Biochemist: What is the target, and where does the binder sit on it?

Structural biologist: It is a bacterial sequence annotated as alginate lyase, possibly just one domain. The binder is a nanobody, and its site spans a helical stretch and neighboring loops. Nothing here is measured: structures and binding effects alike are predictions.

Biochemist: These are the sequences, numbered sequentially rather than by an antibody scheme.

Target: MTLMLEMRSSCESCQCSLAADAEAYICSYECTFCVDCCTIHASRCPNCQGELVKRPRRQEASNESG

Starting nanobody: QVQLQESGGGLVQAGGSLRLSCAASGSIENMITMGWYRQAPGKLRELVAAIYRSGYINYADSVKGRFTISRDNAKNTVYLQMNSLKAEDTAVYYCNAYEKILRELVEYWGQGTQVTVSS

In silico complex, binder last:
Amino acid sequence: MTLMLEMRSSCESCQCSLAADAEAYICSYECTFCVDCCTIHASRCPNCQGELVKRPRRQEASNESG
Amino acid sequence: QVQLQESGGGLVQAGGSLRLSCAASGSIENMITMGWYRQAPGKLRELVAAIYRSGYINYADSVKGRFTISRDNAKNTVYLQMNSLKAEDTAVYYCNAYEKILRELVEYWGQGTQVTVSS
């Protein structure tokens, strides 16, 4: 089984939506936070105390043609 | 904009309890988070507890099980119930809040309230 980066769709703290191509921050366990909550957490994950780093943006593919 | 005013600090014996209140001059319903920091003389300011609009709560390890944060949106107030107080809890306690206004993250601080725990 090949593990891939989980592109979670919401901030764990404030619950705002996070598209796969949006700016988001993750820890090594992939807890996911928006830019505002990353700032509020001083770039440290509240769950594991590890660093938060910018999540790579993934190009969203639409189900619609275009 | 929004002003934060702390109350409830004072002198208390070790093992005792205090409840801090942070009254906001406006609605707190849309604050991303509100919480409490503390600073003892000669030390860096540290997070004590924060409560997020989502209901997520973050406590410092040093206060877990002893302190409880809560909020009352109708009264625009956040509370910190502090039980089983220890000498190391002596500090100035500051209320803090974050709000998103016109795509800007705005930070608010209170003036602080002194908590002194005597042994």

Mutations are all in the nanobody, and each design is compared with the parent sequence, the best so far. Do S54N and Y98H together improve binding, or are they a liability?

Structural biologist: They are a predicted liability. In the parent, CDR2's Ser54 hydrogen-bonds to the backbone of target Ser13 and rests against Cys14 and Gln15, while CDR3's Tyr98 covers target Ile40. The mutant cannot be placed reliably, and either change could be responsible.

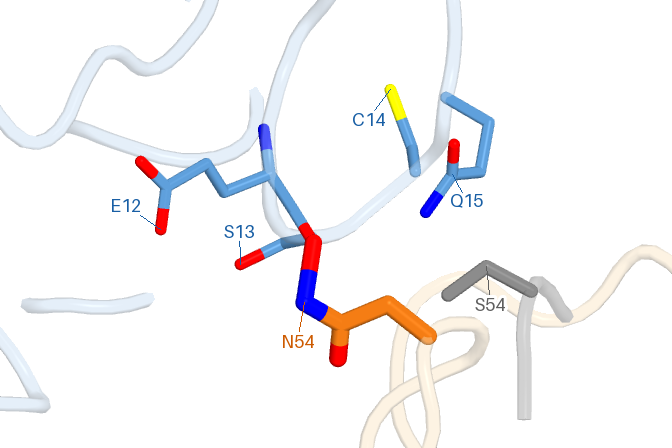
S54N beside target Glu12, Ser13, Cys14 and Gln15, with the old side chain gray, the new one orange and target residues blue. Throughout, dashed lines are the polar contacts of just the one model drawn; the text follows the consensus of the predictions, so the two can differ.

Biochemist: Does pairing I32D with S54N make a weaker binder?

Structural biologist: Yes, weaker in the prediction, with no dependable bound structure. CDR1's Ile32 lies against target Ile40, so aspartate may bring charge to a greasy contact. Since S54N comes along again, neither mutation can be singled out.

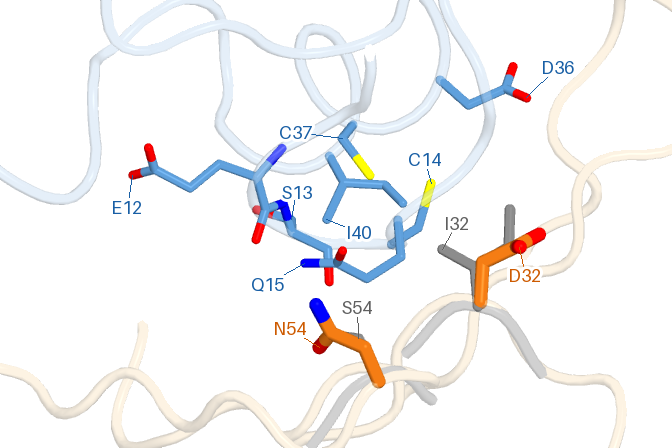
S54N and I32D, overlaid on the parent's pose, near target Ser13, Cys14, Asp36 and Ile40.

Biochemist: Is binding lost with Y56D and N58Q?

Structural biologist: Yes, predicted binding declines. In CDR2, Tyr56 leans on target Ser13 and Pro46, while Asn58 only grazes Pro46. Losing the broad ring may matter, but the new arrangement is too uncertain to tell.

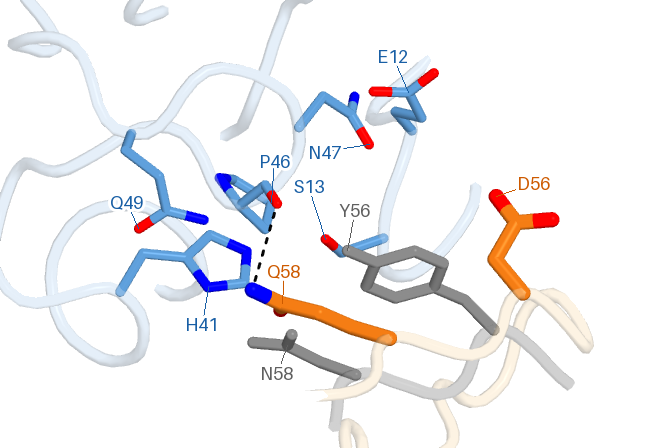
Y56D and N58Q near target Glu12, Ser13, His41 and Pro46.

Biochemist: Does T33V make the nanobody bind better?

Structural biologist: No, computed binding stays about the same. Valine replaces threonine's hydroxyl with a methyl, and both touch target Ile40 from CDR1. The parent is retained.

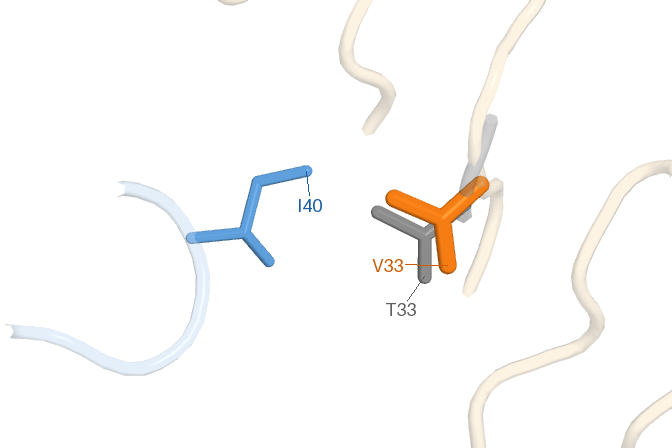
T33V beside target Ile40.

Biochemist: Is binding preserved, improved or reduced following Y52W and K100R?

Structural biologist: Greatly improved, according to the prediction. CDR2's Tyr52 contacts target Ser13, Cys37 and His41, hydrogen-bonding to the last. Tryptophan gives up that bond but keeps those neighbors and also reaches Cys14 and Ile40, plausibly bridging loop and helix more fully. In CDR3, Arg100 preserves Lys100's salt bridge to target Asp36, though not its packing there. The credit can't be divided, and both mutations enter the parent sequence.

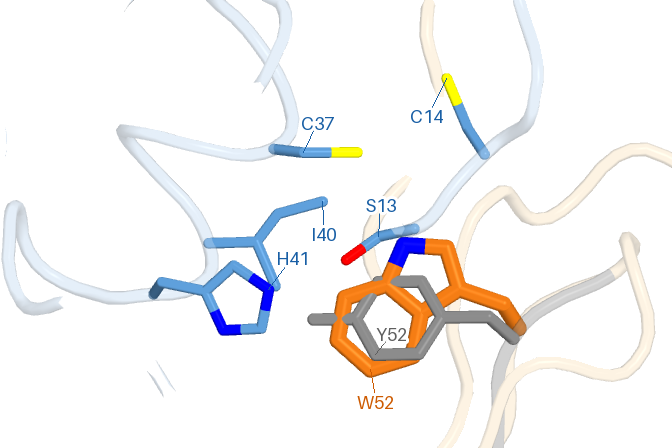
Y52W among target Ser13, Cys14, Cys37, Ile40 and His41.

Biochemist: Good or bad for binding: I32Q with N58G?

Structural biologist: Predicted to be very bad, with no convincing placement. In this parent, Ile32 meets target Asp36 and Ile40, and Asn58 skims His41 and Pro46. Glutamine adds polarity and glycine may loosen the backbone, but their effects are entangled.

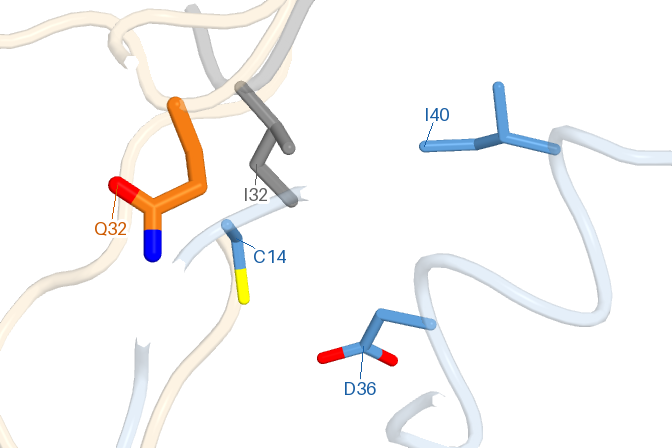
I32Q near target Cys14, Asp36 and Ile40.

Biochemist: Does I32L alone help, or is it a liability?

Structural biologist: It is a large predicted liability, and the binding geometry becomes uncertain. Leucine is similarly hydrophobic but branches farther from the backbone. I infer that isoleucine's shape matters, either against target Asp36 and Ile40 or in supporting CDR1.

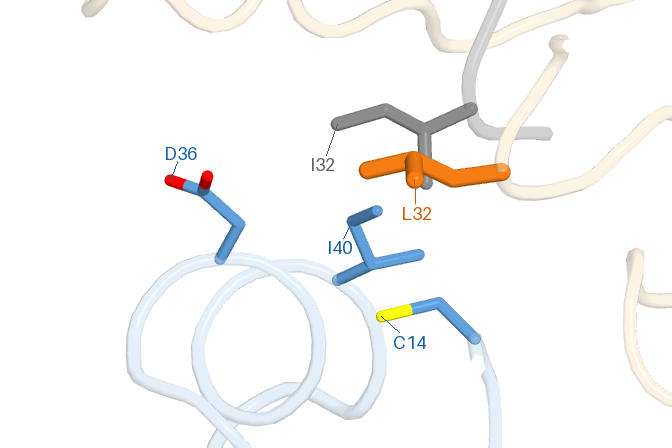
I32L near target Cys14, Asp36 and Ile40.

Biochemist: Does Y98L make this a weaker binder?

Structural biologist: Yes, it is modelled as much weaker, without a trustworthy complex. Leucine could in principle suit target Ile40, so the result suggests that tyrosine offers more than greasiness, perhaps its reach or flat face.

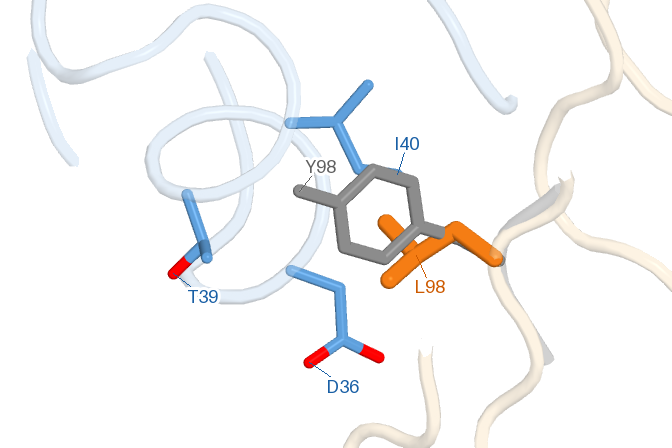
Y98L, overlaid on the parent's pose, near target Asp36, Thr39 and Ile40.

Biochemist: Is binding lost with T33V in the current parent?

Structural biologist: No, predicted binding rises, and Val33 is carried forward. It touches target Ile40 just as threonine does, so the contacts don't explain the gain. The same mutation is neutral in the starting nanobody; perhaps a nonpolar group pays off once Trp52 also meets Ile40.

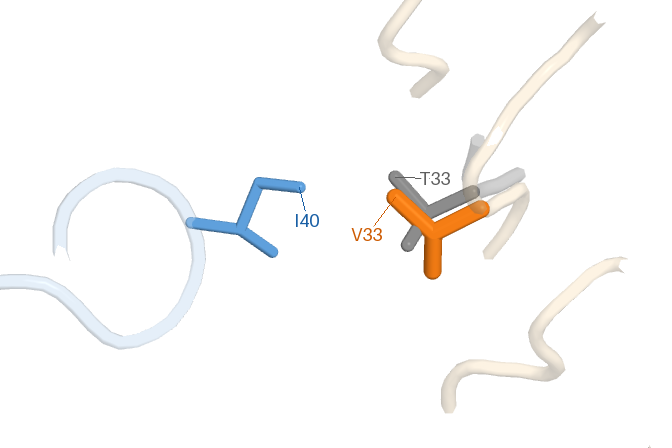
T33V against target Ile40.

Biochemist: Does Y98R make it bind better?

Structural biologist: No, it is expected to bind far worse, and no clear docking emerges. Arginine has length, but it puts a flexible, charged group where a ring covers target Ile40, probably a poor match for that hydrocarbon.

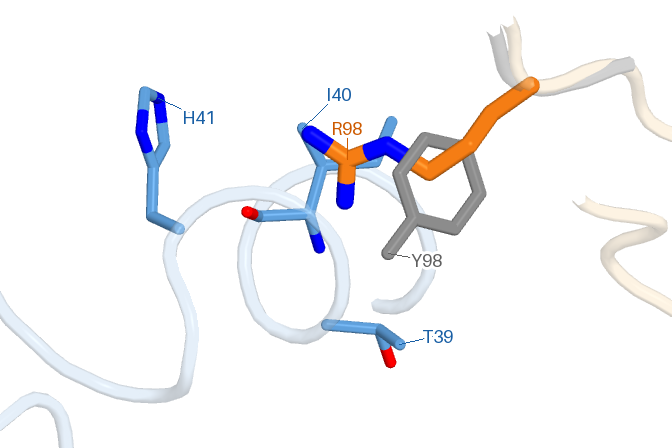
Y98R, overlaid on the parent's pose, near target Thr39, Ile40 and His41.

Biochemist: Is binding preserved, improved or reduced following N58W?

Structural biologist: Sharply reduced in the prediction. Asn58 just brushes target His41 and Pro46, whereas tryptophan presses against Pro46. Meanwhile, the nanobody's Tyr56 loses its contact with target Glu12. The added bulk may disturb that neighbor, so a new contact need not be a net gain.

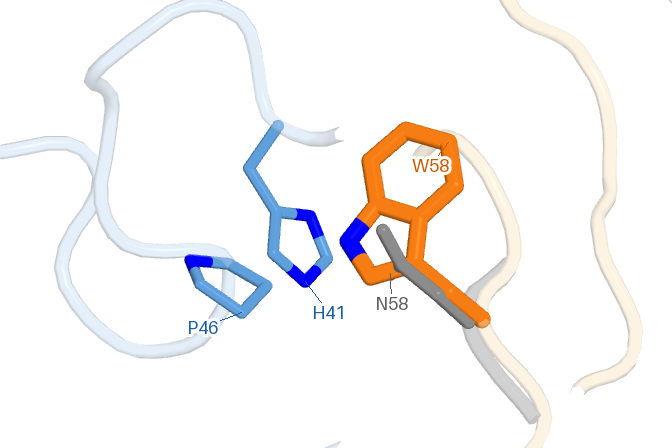
N58W near target His41 and Pro46.

Biochemist: Good or bad: Y56F with L105I?

Structural biologist: Very bad for computed binding. Tyr56 rests on target Glu12 and Ser13, and CDR3's Leu105 on Asp36 and Thr39. One mutation removes a hydroxyl and the other shifts a branch, yet the complex becomes unreliable. Which subtle change matters is unresolved.

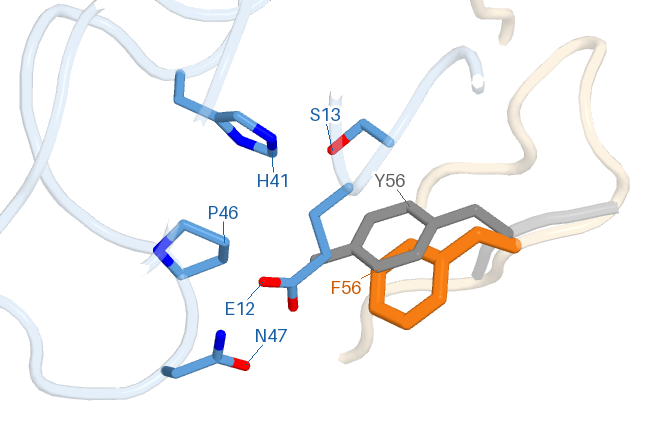
Y56F, overlaid on the parent's pose, near target Glu12, Ser13 and Pro46.

Biochemist: Are V33E and R100K an improvement or a liability?

Structural biologist: A major predicted liability, leaving no credible binding mode. Glutamate puts charge where Val33 meets target Ile40, which looks unfavorable. Lysine replaces the arginine paired with target Asp36, but it forms that salt bridge in the starting design, so this doesn't establish that arginine is essential.

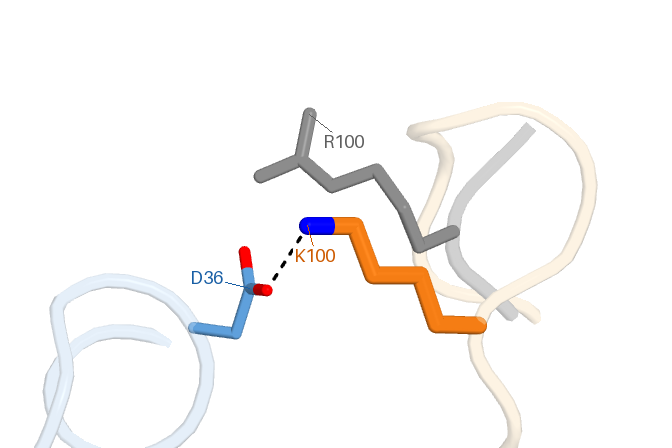
R100K near target Asp36.

Biochemist: Do Y56Q and N58P weaken the binder?

Structural biologist: Yes, greatly, as modelled. Where Tyr56 sits against target Glu12 and Ser13, glutamine only skims them, along with Pro46 and Asn47. Pro58 makes no lasting contact. The nanobody's Trp52 loses target Cys14 and Cys37, while its Ile32 and Arg53 pick up Cys14, and Ser54 now bonds to target Ser13 through its backbone instead of its side chain. CDR2 appears to resettle less favorably, through either mutation or both.

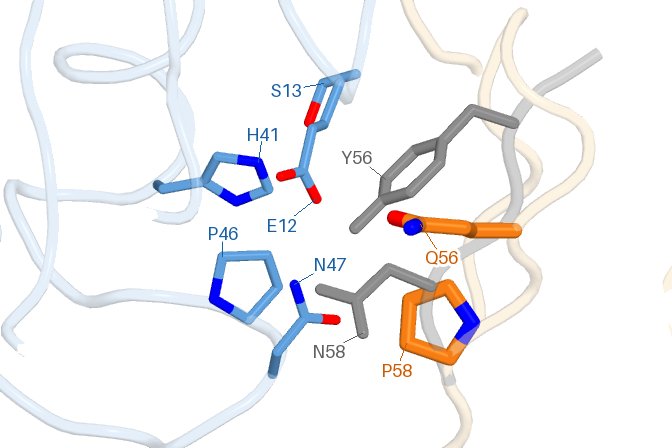
Y56Q and N58P near target Glu12, Ser13, Pro46 and Asn47.

Biochemist: Is binding lost with Y56M and Y98M?

Structural biologist: Yes, predicted binding falls steeply. Met56 keeps target Ser13 and trades Glu12 for Pro46, while Met98 still meets Ile40. The nanobody's Ser54 gains hydrogen bonds to the target backbone at Glu12 and Ser13, but both it and Trp52 lose target Cys14, which the nanobody's Arg53 now touches. Flexible chains may support this interface less well than rings, though neither mutation is isolated.

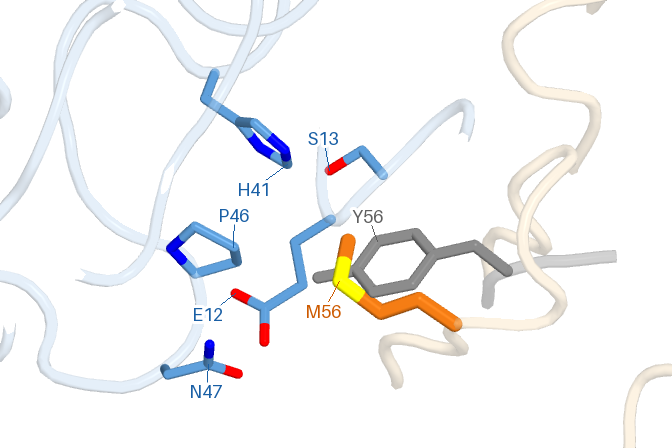
Y56M near target Glu12, Ser13 and Pro46.

Biochemist: Does L105R make it bind better?

Structural biologist: No, the prediction is much worse, with the nanobody's position in doubt. Leu105 nestles against target Asp36 and Thr39. A nearby acid might seem to invite arginine, but the nanobody's Arg100 already pairs with it, and leucine's compact fit probably matters more.

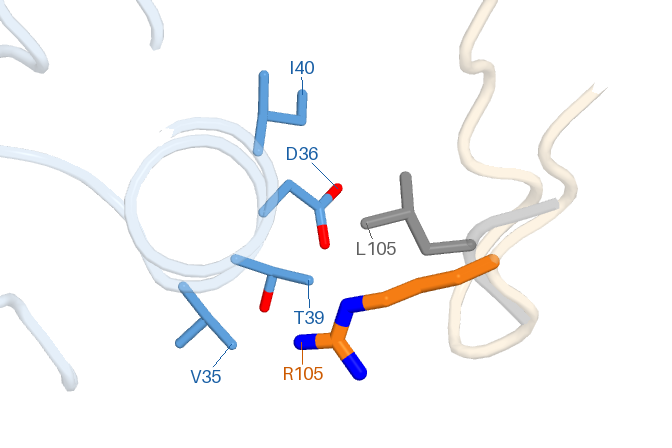
L105R, overlaid on the parent's pose, near target Val35, Asp36, Thr39 and Ile40.

Biochemist: Is binding preserved, improved or reduced following Y56R and L105Y?

Structural biologist: Heavily reduced in the model. Arginine replaces the ring on target Glu12 and Ser13, and tyrosine adds bulk by Asp36 and Thr39. No dependable structure shows whether Arg56 pairs with Glu12, or which mutation does the damage.

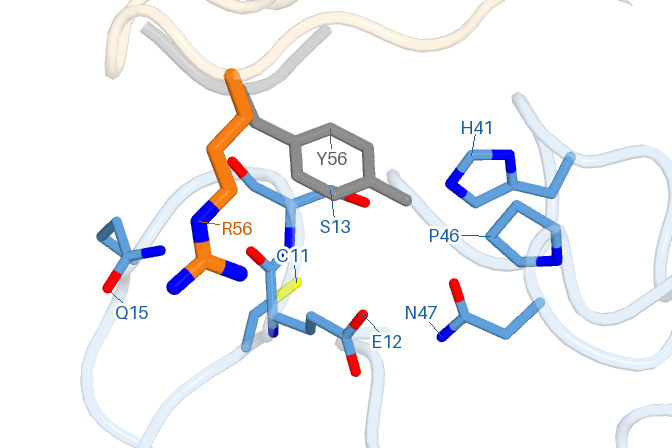
Y56R, overlaid on the parent's pose, near target Glu12, Ser13 and Gln15.

Biochemist: Which design comes out best overall?

Structural biologist: The one carrying T33V, Y52W and K100R. Its interface is modelled with confidence, and its predicted binding is far better than the starting nanobody's.

Final nanobody: QVQLQESGGGLVQAGGSLRLSCAASGSIENMIVMGWYRQAPGKLRELVAAIWRSGYINYADSVKGRFTISRDNAKNTVYLQMNSLKAEDTAVYYCNAYERILRELVEYWGQGTQVTVSS

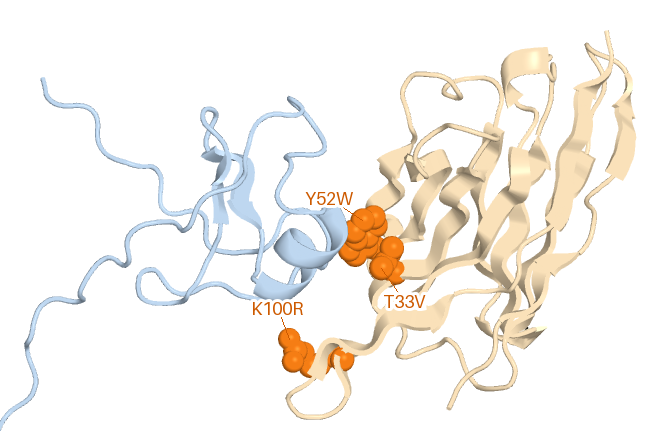
The final complex, with the target pale blue, the nanobody pale orange and side chains that differ from the start as orange spheres.

Biochemist: So what does this target want from a binder?

Structural biologist: The predictions favor hydrophobic cover for target Ile40, supplied by the nanobody's Val33, Trp52 and Tyr98, with the large Trp52 ring also spanning target Ser13, Cys14, Cys37 and His41. Target Asp36 is met by a positive charge at nanobody position 100, with Leu105 fitting against Asp36 and Thr39. Arginine and tryptophan earn their places only as a pair.

Along the target loop from Glu12 to Gln15, the favored arrangement has the nanobody's small Ser54 bonding to the backbone and Tyr56 lying alongside, although those two positions change only in company with others.

The predictions argue against leucine or arginine at nanobody position 98, arginine at 105, tryptophan's bulk at 58 and even leucine for Ile32. Acids at 32 or 33 also look risky, on evidence from paired mutations. Side-chain shape seems to count here as much as hydrophobicity or charge.